Side-chain changes in a minibinder against an Actinomycetota CASTOR ACT domain protein

The target was a CASTOR ACT domain-containing protein from Actinomycetota, possibly a single domain of it, with this sequence: MLHLDLLPEPYAVCRLPAGSPVPAELLPDSSRPGARARSAAGDERSAPLTSITWTPAETSVICRADLAPAGAVVETGWRCLRVAGPLDLALTGILASVASPLAEARVNIFAFSTYDTDYVLVPSVRLAEAVAALTAAGHRVTNL

The site was an exposed strand edge with its neighboring strands and loops. The binder was a 66-residue minibinder that began as: PSQFERAAALLRSLDVDPEALAALDAILAAYRREGGDGDMWFTLTITPDEDGRVRVDLEAGFTPPN

Modelled complex:
């Protein structure tokens, strides 16, 4: 049983050609003292959830829809679910326990993980179906 | 230099955990041993911390060819 929080902002999944420079707007603001050092950065614009993946085929970006990079192929209309709570890093199958009921409901997703937790993107137009599938699997979804 | 070497240079310019950077170096070395062949990926995730700071996480992988 997991608790998932719906993030309030819409998200985008973006594709840039392999080797594309990453727009500086997506990176932490290095001009502020302590922005990367886990101290008093405080700038909300420097903190939005962003995932950037480099592969031989592409540079992929998951970000708030209003931050989508110019020049990318942008797919808007995503909502982000975060696995809430403190998670024990020794637990296994956390992402699978979320992804499996969504796959059974045929809800397409994008997923990524951090040290602390997992995030799953679902299409905005399928959010109700996604929540129903997760609830039927025994999970709890909040901030709807 | 390859796109992965350029991405790695960018990542070193950020305040990333030194252990994560060491793992990156090991993966780059493995990629070079295979002649730049195989499946390689880096993922950088930027999240807000509960204290209003920014957390930067790095994950990387390499699957050799064959």
């Amino acid at each position: 049983m997991l608790h998932l929080d719906l993030l309030p902002e819409p998200y985008a999944v973006c594709r840039l050609p392999a080797g594309s420079p990453v727009p500086a707007e997506l990176l932490p603001d290095s001009s502020r003292p302590g922005a990367r050092a886990r101290s008093a950065a405080g700038d909300e614009r420097s903190a939005p959830l962003t995932s950037i993946t480099w592969t031989p085929a592409e540079t992929s970006v998951i970000c708030r829809a209003d931050l989508a990079p110019a020049g990318a192929v942008v797919e808007t209309g995503w909502r982000c679910l975060r696995v809430a709570g403190p998670l024990d890093l020794a637990l296994t199958g956390i992402l699978a326990s979320v992804a499996s009921p969504l796959a059974e409901a045929r809800v397409n997703i994008f997923a990524f993980s951090t040290y602390d937790t997992d995030y799953v993107l679902v299409p905005s137009v399928r959010l109700a179906e996604a929540v129903a599938a997760l609830t039927a699997a025994g999970h709890r979804v909040t901030n709807l | 230099p390859s796109q992965f070497e350029r991405a790695a240079a960018l990542l070193r310019s950020l305040d990333v955990d030194p252990e994560a950077l060491a793992a990156l170096d090991a993966i780059l070395a493995a990629y070079r041993r295979e002649g730049g062949d195989g499946d390689m990926w880096f993922t950088l995730t930027i999240t807000p911390d509960e204290d209003g700071r920014v957390r930067v996480d790095l994950e990387a992988g390499f699957t050799p060819p064959n």

The binder's first strand paired with the target's edge, forming backbone hydrogen bonds from F42, L44 and I46 to target W54, I52 and T50, respectively. Its first helix lay against target W54, V22 and L27, and R55 on its second strand made a salt bridge with target D116.

All structures and outcomes here came from computational prediction, and none was measured in a lab. Each variant was built on and compared with the template, meaning the best design up to that point.

T43→R, in the binder's first strand, underperformed in silico. The threonine had hydrogen-bonded to target T53 across the paired strands, whereas the arginine variant could not be placed reliably on the target. A long, charged side chain may have been a poor substitute for that hydroxyl group.

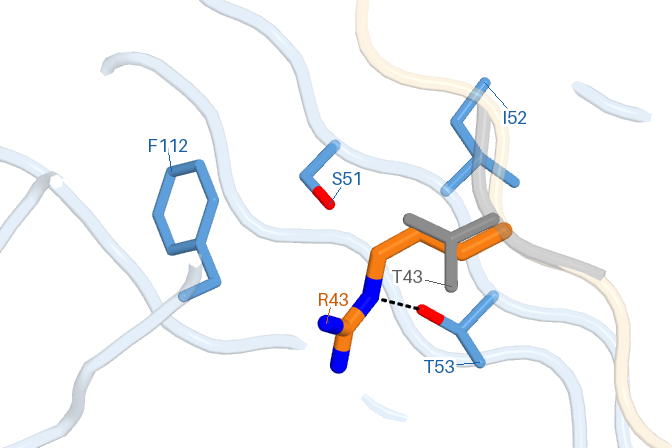
T43→R, with the old side chain in gray, the new one in orange, and target S51, I52, T53 and F112 in blue. Here and below, any dashes link polar atoms that lie close in one sampled model; the discussion ignores those that don't recur across predictions.

L44→N together with G52→Y gave a far poorer predicted binder. In the first strand, L44 had paired with target I52 and rested against target W54, while G52 in the second strand had no consistent partner. No dependable complex emerged for the variant. Putting a polar amide in place of leucine beside the tryptophan was a plausible cause, but the two changes were not separated.

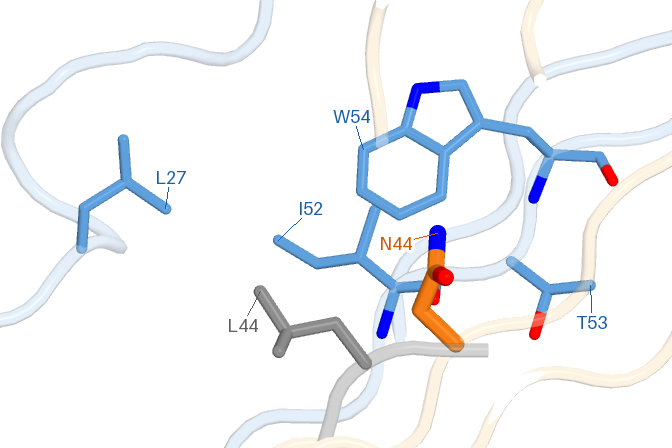
L44→N, with the variant superimposed on the earlier design's pose, near target L27, I52, T53 and W54.

F42→L, also in the first strand, was predicted to bind better and became the template. Both residues made a backbone hydrogen bond with target W54 and packed against it, so the contacts did not explain the gain. The smaller leucine may have fitted more easily among the binder side chains surrounding that ring.

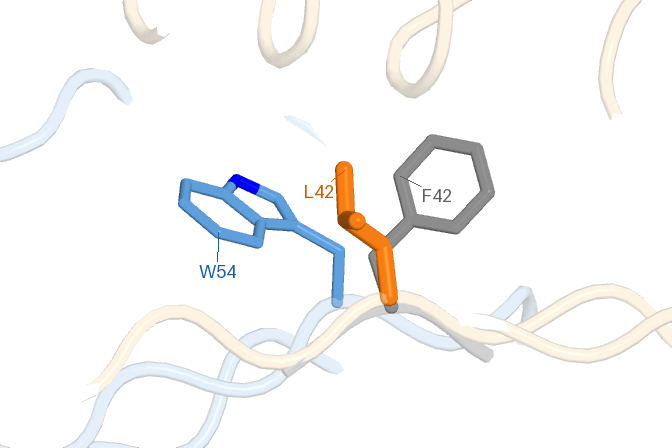
F42→L beside target W54.

The predicted effect of Q3→P, at the start of the first helix, was negative. Glutamine had lain against target A18 and G19 and hydrogen-bonded to the backbone of target G19 and T55. Proline, which cannot donate a hydrogen bond, only grazed this area. Further away, binder I46 lost its packing against target T50, as did binder R55 against target Y115.

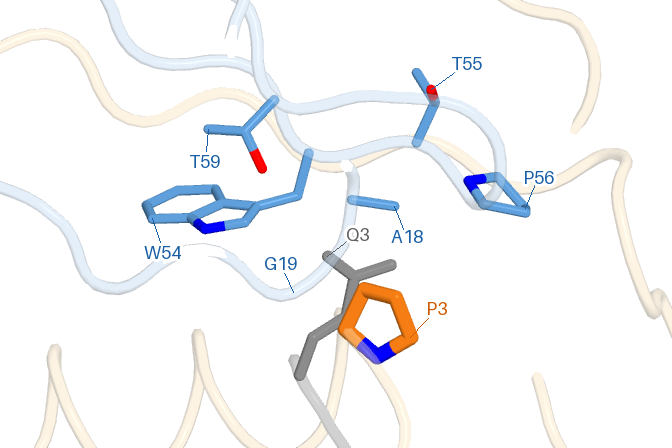
Q3→P near target A18, G19, W54 and T55.

With P48→F at the far end of the first strand, the binder scored far below the template. The proline had sat against target L49. Phenylalanine instead met target L27, P28 and T50 and formed a backbone hydrogen bond with that threonine, and the binder adopted a different pose. Those had been the partners of binder I46 in the starting design, so the new ring may have competed for that patch and disturbed the strand pairing.

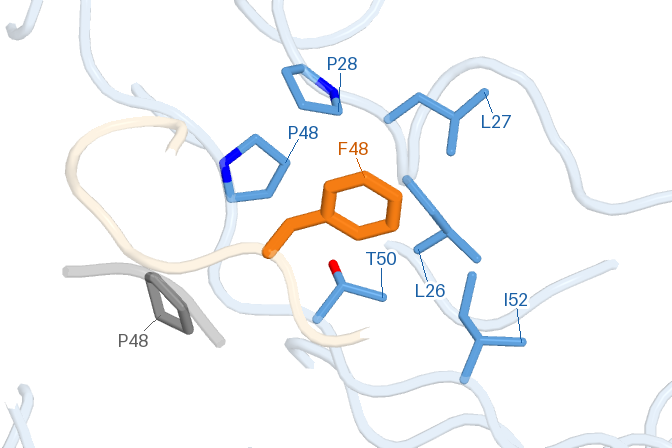
Binder P48→F, with the old binder superimposed on the new pose, near target L27, P28, T50 and I52.

S13→R, in the first helix, was predicted to bind worse. Serine had made no lasting contact, and arginine reached target S30 with a hydrogen bond. However, packing was lost between binder I46 and target T50 and between binder R55 and target Y115. The added bond at the rim apparently did not offset a poorer fit elsewhere.

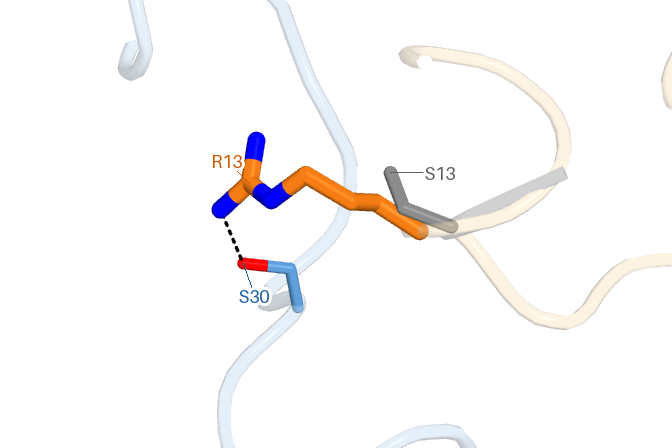
S13→R beside target S30.

F4→V, early in the same helix, underperformed by a wide margin in silico. The phenylalanine had covered target W54, T55 and P56, and with valine the binder's position became uncertain. Valine was probably too short to span that surface, and its branching near the backbone is also less suited to a helix.

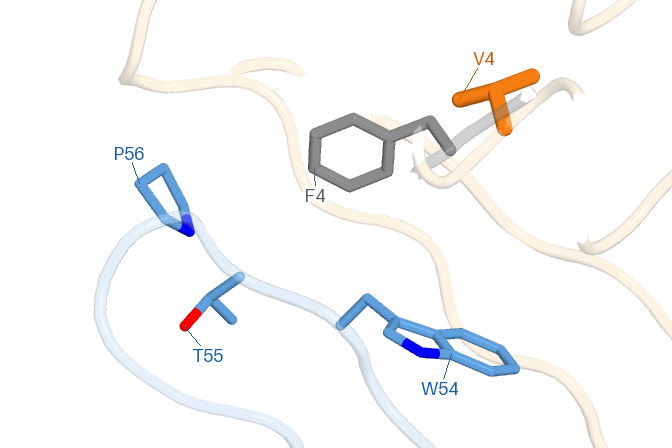
F4→V with target W54, T55 and P56.

A variant combining W41→I in the first strand with R53→D in the second scored below the template. The tryptophan had only brushed target W54 and T55, and isoleucine settled against the latter. The arginine had been loosely near target G34, R36 and R38, while aspartate lightly touched target S46. These contacts offered no clear reason for the decline, and neither change could be blamed alone.

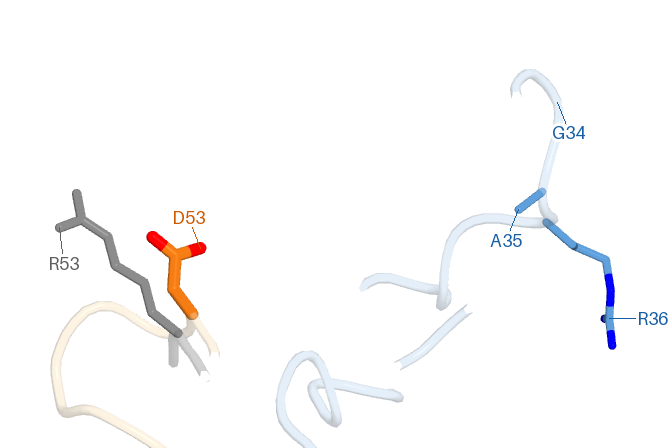
R53→D near target G34, A35 and R36.

T43→V had a strongly negative predicted effect, and no reliable arrangement of the complex was found. Valine has nearly the shape of threonine but carries a methyl in place of the hydroxyl, so its side chain could not keep the hydrogen bond to target T53. This suggested that a well-placed polar group mattered more here than shape alone.

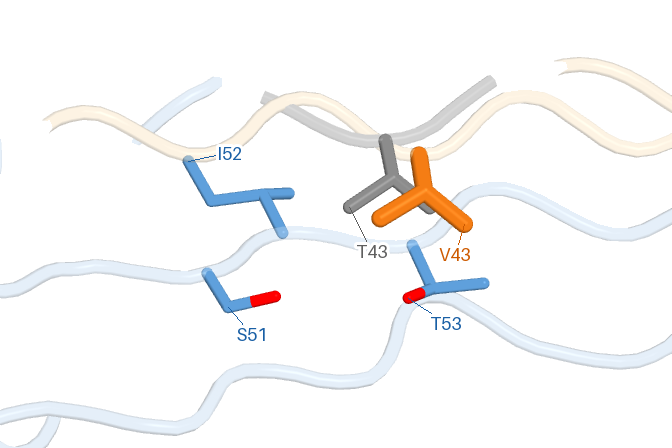
T43→V opposite target S51, I52 and T53.

Q3→V was a much poorer predicted binder. The helix lost the amide that had bonded to the backbone of target G19 and T55, and the variant had no well-defined placement. Together with the proline result, this implied that glutamine's reach and hydrogen bonding helped fasten the start of the helix.

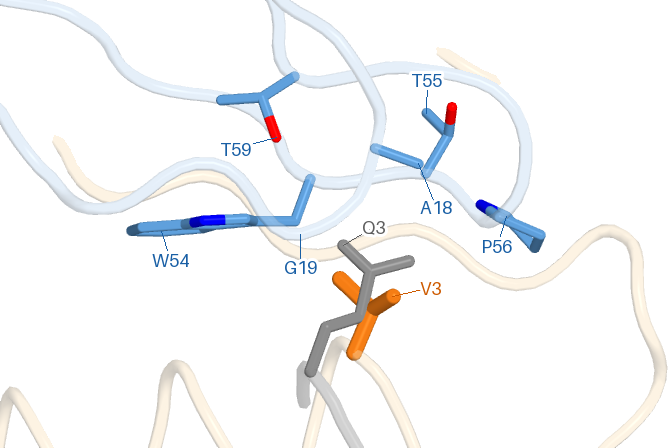
Q3→V near target A18, G19, W54 and T55.

T45→Q, midway along the first strand, scored far below the template. Threonine had rested against target F112 and T114, while the glutamine variant was modelled too uncertainly to assign contacts. A short, branched residue that favors strands may have held this stretch better than a long, flexible one.

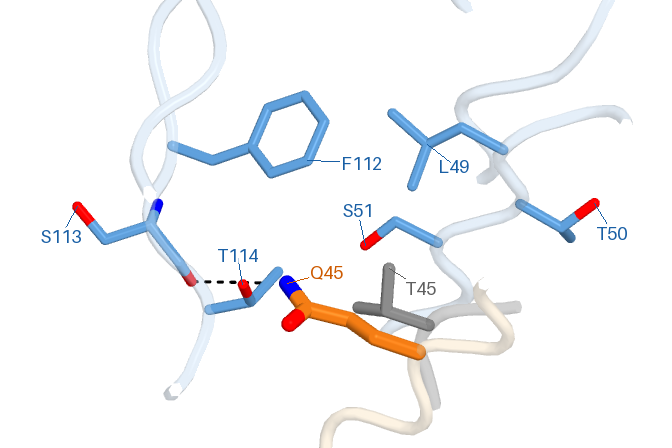
T45→Q with target S51, F112, S113 and T114.

L14→R, in the loop after the first helix, and M40→H, in the first strand, were together predicted to bind much worse. Leucine had contacted target P28, and arginine lay against target L27 instead. Histidine, like methionine, only skimmed target W54, T55 and P56. Binder Q3 and T43 gained packing against target W54 and T53, respectively, but Q3 lost its packing with target G19, and binder F4 came away from target T55 and P56. The helix seemed to have been unseated, though either change could have been responsible.

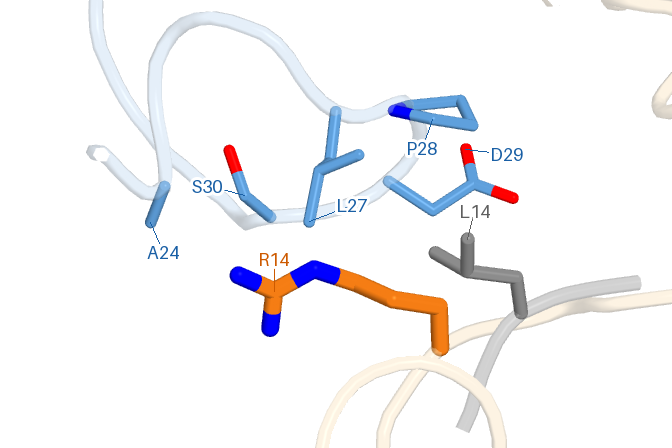
L14→R near target L27, P28, D29 and S30.

V54→P, in the binder's second strand, outperformed the template in silico and was carried forward alongside F42→L. Valine had packed against target P28 and S46, whereas proline met target P28 and A47. Binder G52 gained a backbone hydrogen bond with target A47, although binder P48 left target L49. Proline's rigid ring may have held the nearby backbone in a shape suited to the new bond.

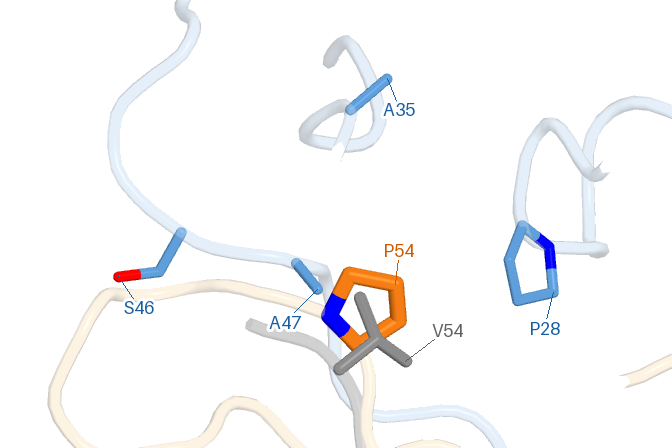
V54→P beside target P28, S46 and A47.

Making T43→Y in the first strand and V56→Y in the second produced a better predicted binder, and both entered the template. Binder position 43 exchanged its hydrogen bond with target T53 for one with the backbone of target S113. Binder V56 had been in faint contact with target P28, and Y56 remained only loosely against target L27 through S30. Binder T47 lost contact with target Y119. Unlike arginine and valine, tyrosine kept a hydroxyl at position 43, which could explain why it was accommodated, but the gain belonged to the pair.

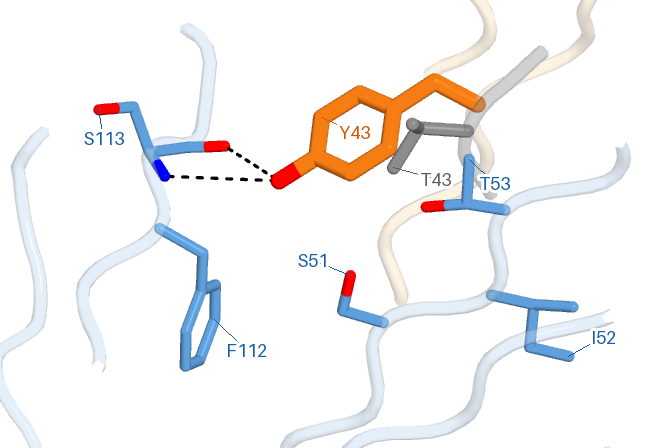
T43→Y with target S51, T53, F112 and S113.

I46→Q, in the first strand, scored about level with the template and was not kept. Like isoleucine, glutamine touched target L27 and maintained the backbone pairing with target T50. It packed against target A47 in place of T50 and added hydrogen bonds to the backbone of target L26 and P48. Binder L10, L44 and T45 picked up contacts with target V22, L27 and S51, respectively, while binder L14 lost target L27. The new bonds may have just repaid the cost of moving a polar amide out of water.

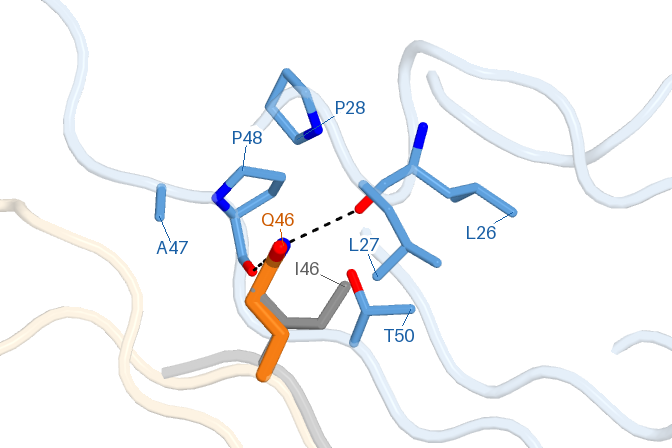
I46→Q among target L26, L27, A47, P48 and T50.

T45→Q, now made on the template containing Y43, P54 and Y56, underperformed in silico. Glutamine kept threonine's contact with target T114, added target F112 and hydrogen-bonded to the backbone of target S113. Binder T47 regained target Y119, but binder Y43 lost its own bond to target S113. The two side chains may have competed for that backbone. Competition with Y43 could not explain the earlier, larger loss from this change, so a preference for a compact strand residue fitted both results better.

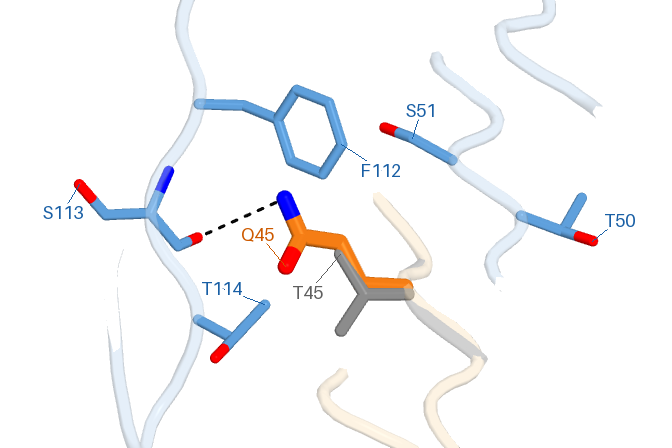
T45→Q near target T50, S51, F112, S113 and T114.

The best design overall carried F42→L, T43→Y, V54→P and V56→Y. It was predicted to bind far better than the starting design, with a confidently modelled interface. Its sequence was: PSQFERAAALLRSLDVDPEALAALDAILAAYRREGGDGDMWLYLTITPDEDGRPRYDLEAGFTPPN

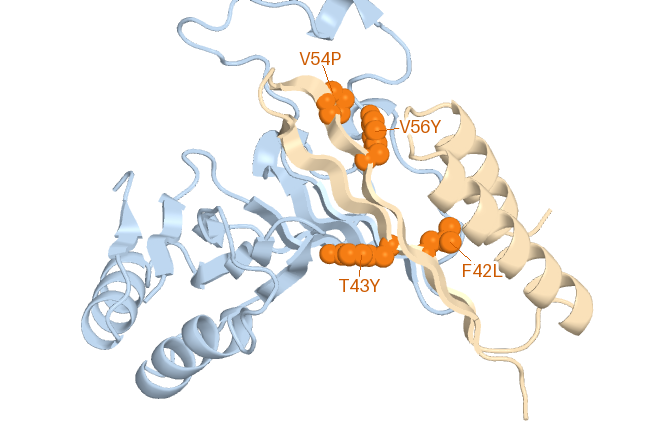
The whole final complex, with the target in pale blue, the binder in pale orange and side chains that differ from the start as orange spheres.

The predictions favored a binder that paired its strand with target W54, I52 and T50 through positions 42, 44 and 46, and surrounded target W54 with nonpolar side chains from F4, A7, L42 and L44. Size preferences were local, with leucine preferred to phenylalanine at binder position 42 and phenylalanine strongly preferred to valine at 4. The favored polar residues were glutamine at 3, bonding to the target backbone, a hydroxyl-bearing side chain at 43, and compact threonine at 45. Position 46 accepted either isoleucine or a glutamine that found backbone partners. Proline at binder position 54 suited the target loops around P28 and A47, and the tyrosines at 43 and 56 were supported as a pair.

The predictions disfavored removing the side-chain hydrogen bonds at binder positions 3 and 43, placing glutamine at 45, phenylalanine at 48 or arginine at 13. Polar replacements for binder L14 and L44 also looked risky, although each was tested only alongside another change. Several variants gained a contact and still fared worse, so a new interaction had to be weighed against what it displaced.